Working through a minibinder for an Actinomycetes ATP-binding protein

An arginine at the end of a helix, one of a neighbouring pair, marks this site on an ATP-binding protein from Actinomycetes. Beside that helix runs an exposed strand edge. Nothing here is measured: all structures and effects on binding are computed.

Target sequence, possibly a single domain: MATVELSFTPLPAHVRTARLIAAAVARRSGVAESLLDEVRLAVGEACSRAVEEHQLHCPAEPVRLALSDIAGRFEVEVTDTSGHGTGSRPGGRGGGDGAGLPAGFGIAVIAGLAEEVEISETPTGTSIRMSWPSAGRPG

Starting 75-residue binder: DEEEVEFEEEEYVFEDEPDEYNQIRIRYSGEGEKSKTVTVRSSDPRRQLKFLLKFLKKVGIDPEFLAELEEYLKQ

A model of the two together, with the target as the first chain:
Amino acid sequence: MATVELSFTPLPAHVRTARLIAAAVARRSGVAESLLDEVRLAVGEACSRAVEEHQLHCPAEPVRLALSDIAGRFEVEVTDTSGHGTGSRPGGRGGGDGAGLPAGFGIAVIAGLAEEVEISETPTGTSIRMSWPSAGRPG
Amino acid sequence: DEEEVEFEEEEYVFEDEPDEYNQIRIRYSGEGEKSKTVTVRSSDPRRQLKFLLKFLKKVGIDPEFLAELEEYLKQ
Repeated sequence: MATVELSFTPLPAHVRTARLIAAAVARRSGVAESLLDEVRLAVGEACSRAVEEHQLHCPAEPVRLALSDIAGRFEVEVTDTSGHGTGSRPGGRGGGDGAGLPAGFGIAVIAGLAEEVEISETPTGTSIRMSWPSAGRPG
Repeated sequence: DEEEVEFEEEEYVFEDEPDEYNQIRIRYSGEGEKSKTVTVRSSDPRRQLKFLLKFLKKVGIDPEFLAELEEYLKQ
């Protein structure tokens, strides 16, 4: 139906904003009420990770969040441009993981909250794509 | 023949101060029609969210849920 794209300065207040907007869009897309807490938590974890990476490596670059509902799936993709790929090695490289939260913990939380998760590395950063069923719920 | 509808993106900018660092931008693309974008530049996150909520209402996000977002901001 619709696509909502956010681009925001890497600040904690915007993580809260992103969570609230994601839940609103998920509900509009027909994501089950029982999954909305999981959407909020997964989006929060993914955005917090991206904010921390940007604050450490590229604080002037915005974090990007894409929300879409296509083919019965509500999808959220959080993209950072920190230039600090995390898919090659977990955790301790890059120095930012130990600042406040264990990096591996955040990703494990996301994997437990979203029905499907895909983590992609690019030369410019990391993309975390999460999805839940939307209008196609079993009756 | 009266076409007031533009195929280009509509863009709205809300600024309280000239702070290039603290901003948030939302782009809404619905039903294959023109995109609408809002950019909010403000050092006050609560004002930023208020402007974003105005935008979300304009593009048709559920007003009932948006009222809850406003409530969170009042803390």

The binder's second strand pairs with the target's edge from Thr3 to Thr9, while its two helices face the target helix carrying Leu20, Ala24, Arg27 and Arg28. Every replacement is in the binder, and each variant is built on the running best and compared with it.

Q: Is binding to the target enhanced by the R27L, S29T, L56I variant?

A: No, it is predicted to be greatly diminished. Binder Arg27 and Ser29 pair through their backbones with target Glu5 and Thr3, and Leu56, in the first helix, grazes target Ile21. The variant cannot be placed reliably on the target, so no new contacts explain the loss. Removing a positive charge beside Glu5 may contribute.

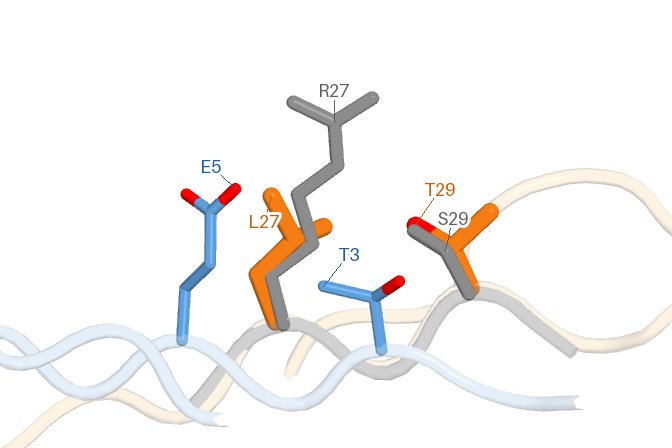
R27L and S29T beside target Thr3 and Glu5, with old side chains gray, new ones orange and target residues blue. Dashes in these pictures mark polar contacts in a single prediction; the discussion ignores those that don't recur across predictions.

Q: Does the Y21L, R25S, S29V variant hold on to the target more tightly?

A: Seemingly not; its predicted grip stays similar. The binder's loop residue Tyr21 lies against target Thr9 and Leu11 and hydrogen-bonds to the backbone of Pro59, whereas leucine only brushes the first two. Strand positions 25 and 29 keep their backbone bonds to target Ser7 and Thr3, which need no particular side chain.

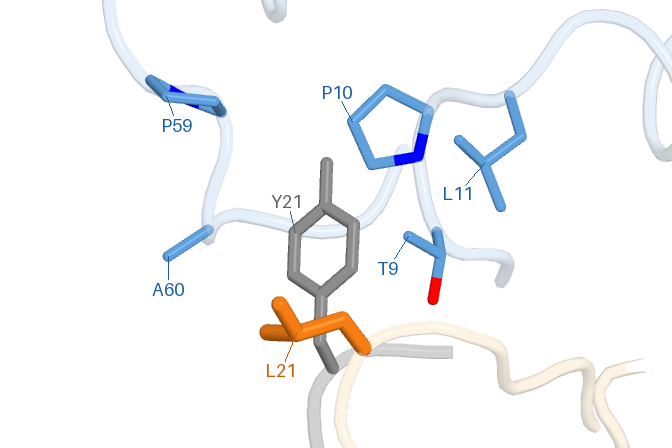
Y21L with target Thr9, Pro10, Leu11, Pro59 and Ala60.

Q: Does the R27K, G60W variant enhance binding to the target?

A: No, it reduces predicted binding. Lysine keeps arginine's contacts with target Glu5. Tryptophan, replacing a loop glycine with no lasting contact, reaches target Val4, Ile21, Ala24, Val25 and Arg28. Binder Asp62 gains a salt bridge to target Arg27, and Glu68 displaces Tyr72 as a contact of target Leu20. The added contacts do not explain the decline; the loop may need glycine's flexibility.

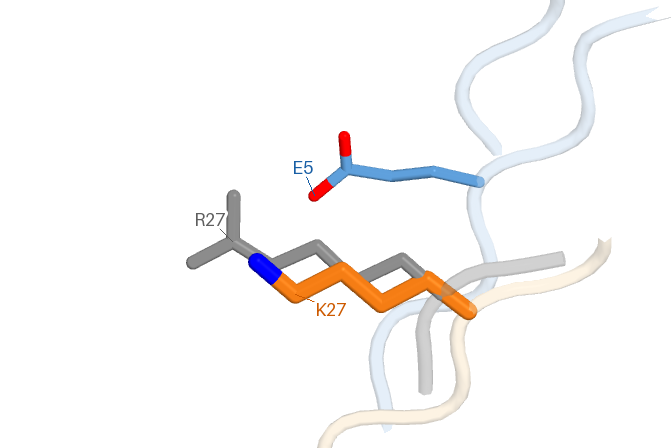
R27K beside target Glu5.

Q: Is binding to the target preserved in the F65E, E68D variant?

A: Preserved and improved, by prediction. In the binder's second helix, Phe65 rests on target Ala24 and Arg27. Glutamate instead lies along Arg27 and Arg28, forming a salt bridge with the latter. Asp68 bridges to target Arg27 and Arg40, where the longer Glu68 had no stable contact. Matching acids to this arginine cluster probably explains the joint gain. This becomes the running best.

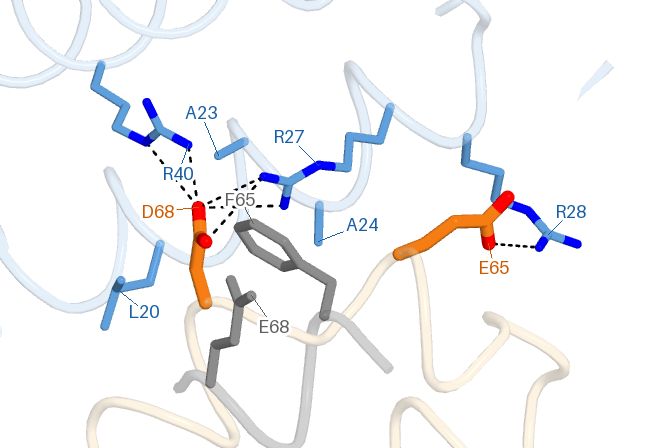
F65E and E68D among target Leu20, Ala23, Ala24, Arg27, Arg28 and Arg40.

Q: Can the Q23M, S42T variant out-bind the running best?

A: No, it roughly ties in the prediction. Methionine keeps the strand's backbone bonds to target Thr9 and adds one to His14, while binder Leu69 picks up target Ile21. Position 42, in the third strand, stays off the interface. Neither replacement is kept.

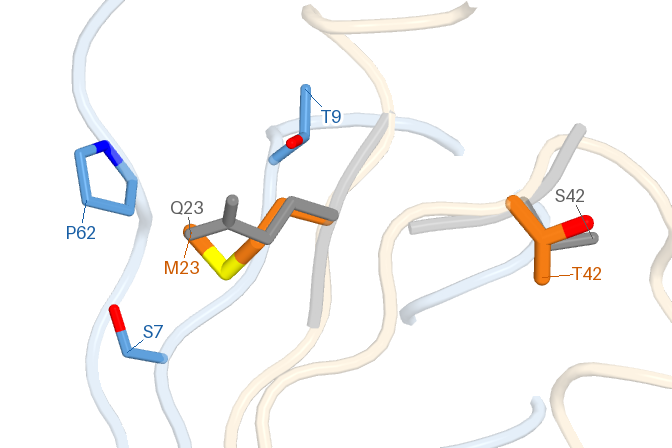
Q23M and S42T with target Ser7, Thr9 and Pro62.

Q: Does E11N make this a weaker binder of the target?

A: No, predicted binding is about unchanged. Position 11, in the binder's first strand, has no regular target contact as either residue. Binder Tyr28 slips off target Ala2 at no evident cost.

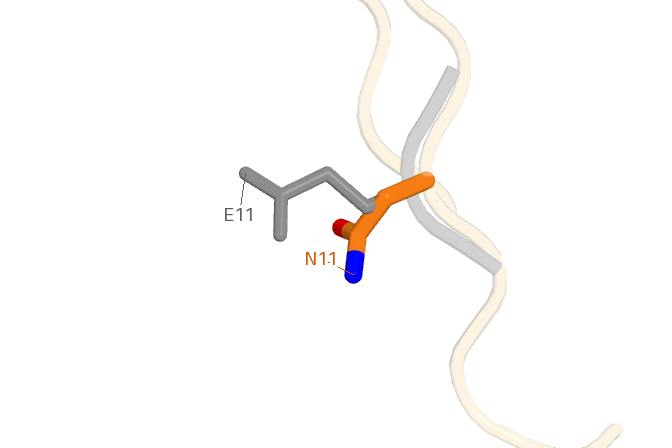
E11N, with no target residue near enough to draw.

Q: Is binding to the target enhanced by the Y21D, I24V, S29T variant?

A: Yes, it is predicted to be enhanced. Asp21 keeps the backbone bond to target Thr9 but gives up tyrosine's packing. Val24 touches only target His14, where isoleucine also reached Phe8 and Thr17. Thr29 still pairs with target Thr3, and binder Ile26 gains target Ile21. Threonine suits strands, and the smaller valine may let the chains settle together, but the contacts give no clear cause. All three are carried forward, suggesting that S29T alone did not cause the first variant's large loss.

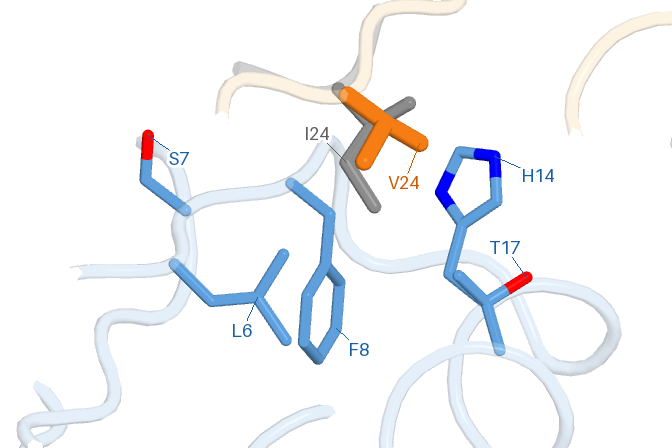
I24V with target Leu6, Ser7, Phe8, His14 and Thr17.

Q: Does the Q23T, Y28L, E65F variant hold on to the target more tightly?

A: Seemingly not; its modelled grip loosens. Thr23 keeps the bonds to target Thr9. Leu28 retains target Val4 but loses tyrosine's contact with Ala2 and hydrogen bond to Arg28. Phe65 still lies on target Arg27 and Arg28, without glutamate's salt bridges to Arg28 and Arg137. Binder Gly60 also loses its backbone bond to Arg28. Stripping three polar partners from that arginine is a likely cause.

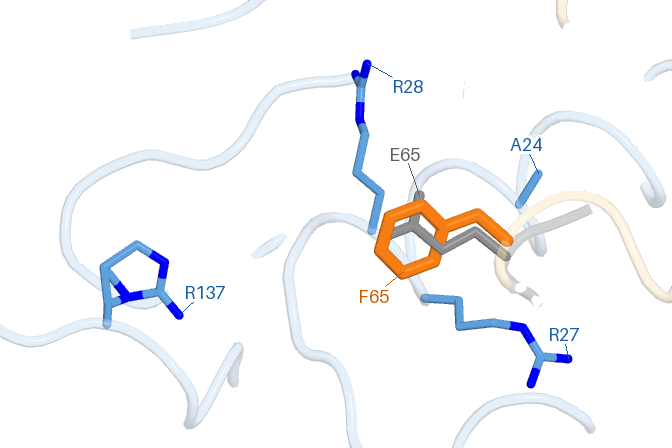
E65F with target Ala24, Arg27, Arg28 and Arg137.

Q: Does the I61F variant enhance binding to the target?

A: Yes, it enhances predicted binding. Isoleucine in this binder loop touches only target Arg28, while phenylalanine also covers Ala24 and Val25. The broad ring appears to fill a nonpolar patch that isoleucine cannot span. This lone replacement earns the credit and joins the running best.

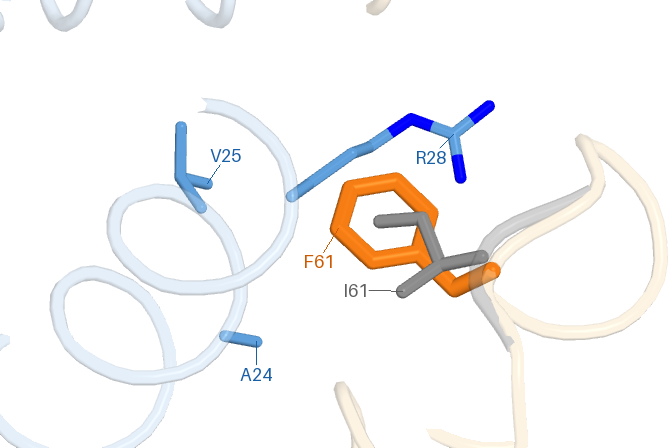
I61F against target Ala24, Val25 and Arg28.

Q: Is binding to the target preserved in the P45E, Y72F variant?

A: Yes, it is predicted to be essentially preserved. In the binder's first helix, Glu45 trades proline's contact with target Ala13 for a salt bridge to Arg16. In the second, Phe72 still rests on target Arg16 and Leu20 but loses tyrosine's hydrogen bond to Arg16. Neither is kept.

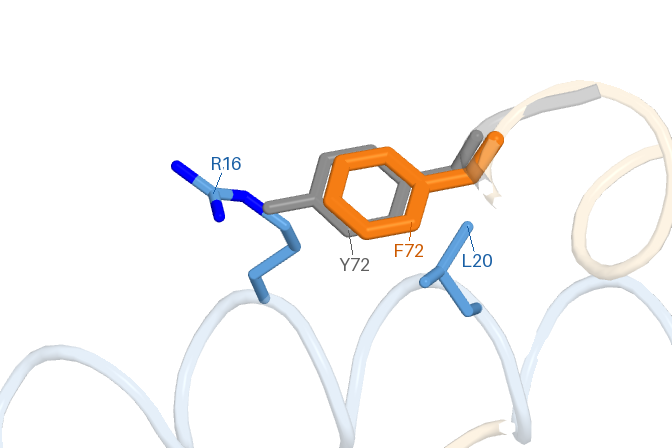
Y72F from the paired variant, with target Arg16 and Leu20.

Q: Can the Y72F variant alone out-bind the running best?

A: No, the prediction is again about a tie. The ring stays on target Arg16 and Leu20, while its hydrogen bond disappears, as does the one from binder Gln48 to target His14. The hydroxyl thus seems dispensable, and by comparison Glu45 added little.

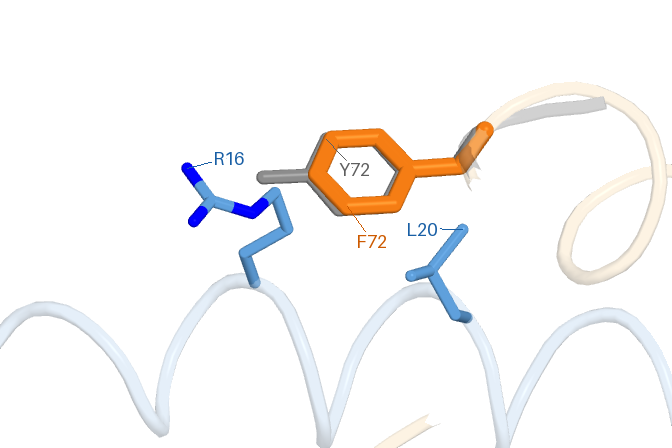
Y72F alone, with target Arg16 and Leu20.

Q: Does the Y28H, S42T, D62S combination make this a weaker binder?

A: No, computed binding is much the same. His28 only skims target Ala2, Thr3 and Val4, without tyrosine's bond to Arg28. Position 42 remains out of contact, and loop position 62 grazes target Arg28 either way. New contacts from binder Val24 to target Phe8 and from Gln48 to target Thr17 may compensate. The running best stands.

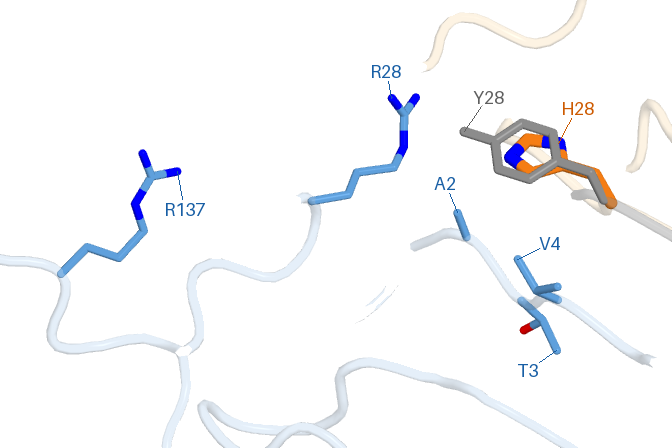
Y28H with target Ala2, Thr3, Val4, Arg28 and Arg137.

Q: Is binding to the target enhanced by the N22H, L52S, F61D variant?

A: No, it is predicted to be sharply diminished. On the strand, His22 keeps target Leu11 but loses asparagine's hydrogen bond to His14. Asp61 abandons the patch phenylalanine covered, and binder Gly60 loses its bond to target Arg28. Position 52 hardly meets the target, but serine may weaken the packing of the binder's first helix. Losing Phe61 is the likeliest cause, given its earlier benefit, though it is not isolated here.

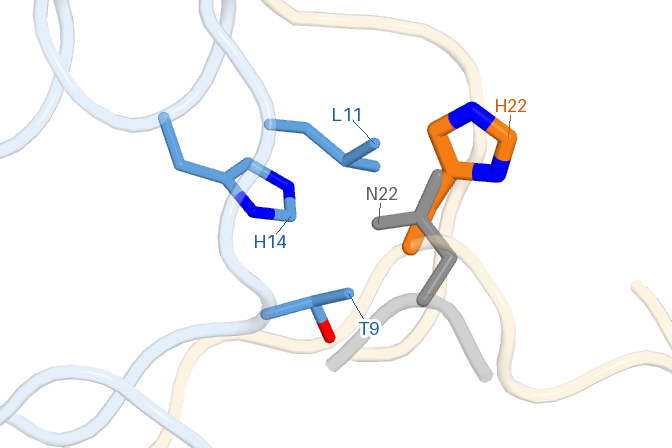
N22H with target Thr9, Leu11 and His14.

Q: Does the Y28M, L66I, D68E variant hold on to the target more tightly?

A: Seemingly not; its predicted grip loosens. Met28 keeps target Val4 but loses Ala2 and the bond to Arg28. Ile66 drops leucine's faint contact with target Ala24. Glu68 moves from target Ala23 to Leu20 and bridges only Arg40, where aspartate also held Arg27. Since His28 was tolerated without the Arg28 bond, the longer acid is a plausible but unproven cause.

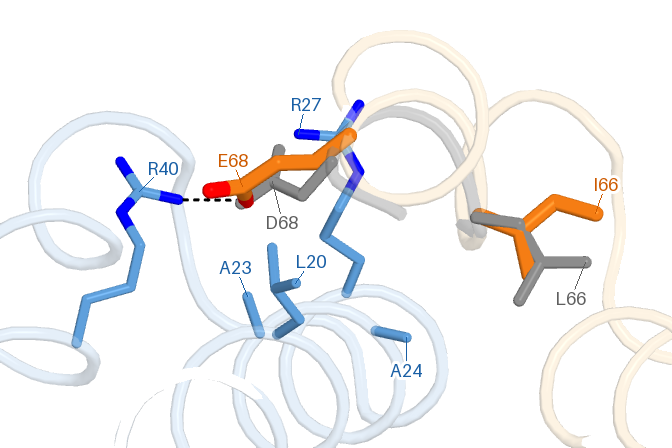
D68E and L66I with target Leu20, Ala23, Ala24, Arg27 and Arg40.

Q: Does the Q23M, R25T variant enhance binding to the target?

A: No, predicted binding is essentially unaltered. Both strand positions keep their backbone bonds, to target Thr9 and Ser7 respectively, again suggesting that their side chains matter little.

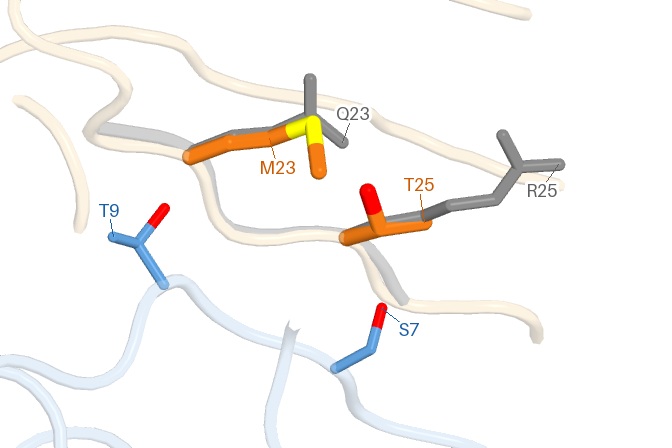
Q23M and R25T with target Ser7 and Thr9.

Q: Is binding to the target preserved in the I26L variant?

A: Yes, essentially preserved in the model. Leucine keeps this strand position's contacts with target Leu6 and Ile21 and adds Val4. Either nonpolar shape seems to fit, and Ile26 stays.

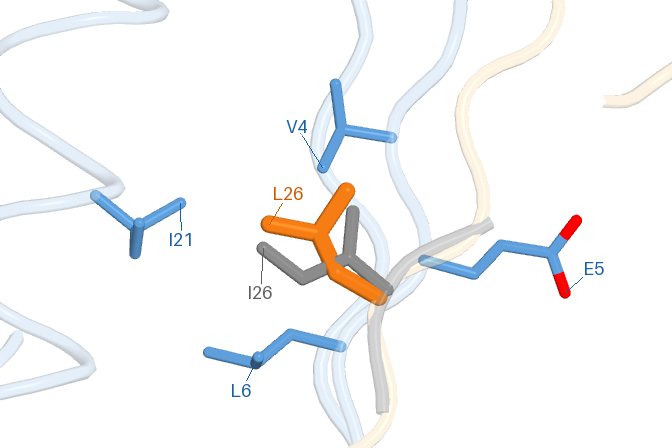
I26L with target Val4, Glu5, Leu6 and Ile21.

The overall best carries Y21D, I24V, S29T, I61F, F65E and E68D. It is predicted to bind far better than the start, with a confidently modelled interface.

Final sequence: DEEEVEFEEEEYVFEDEPDEDNQVRIRYTGEGEKSKTVTVRSSDPRRQLKFLLKFLKKVGFDPEELADLEEYLKQ

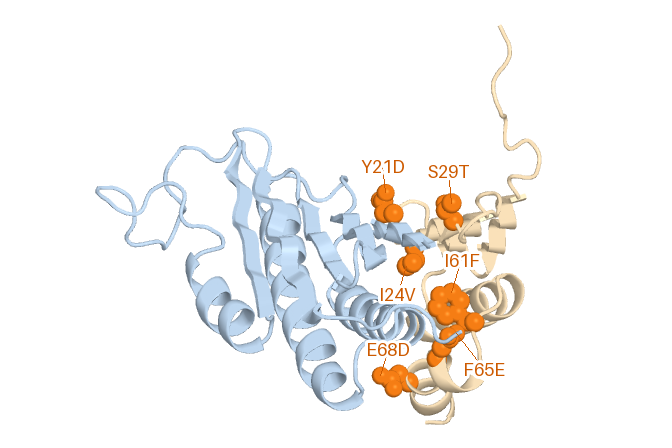
The final complex, with the target pale blue, the binder pale orange and side chains differing from the start as orange spheres.

For this target, the predictions favor a binder strand paired with the edge from Thr3 to Thr9. Binder positions 23 and 25 tolerate varied side chains, while 24 and 26 suit nonpolar ones facing target His14, Leu6 and Ile21. Along the target helix, they favor phenylalanine at binder 61 over Ala24 and Val25, glutamate at 65 for Arg28, and aspartate at 68 between Arg27 and Arg40. An aromatic ring at 72 covers target Arg16 and Leu20, with or without a hydroxyl.

The warnings are less certain, since each comes from combined replacements. The predictions favor keeping binder Arg27 beside target Glu5, and avoiding bulk at 60, an acid at 61, leucine or methionine at 28, phenylalanine at 65 and the longer acid at 68.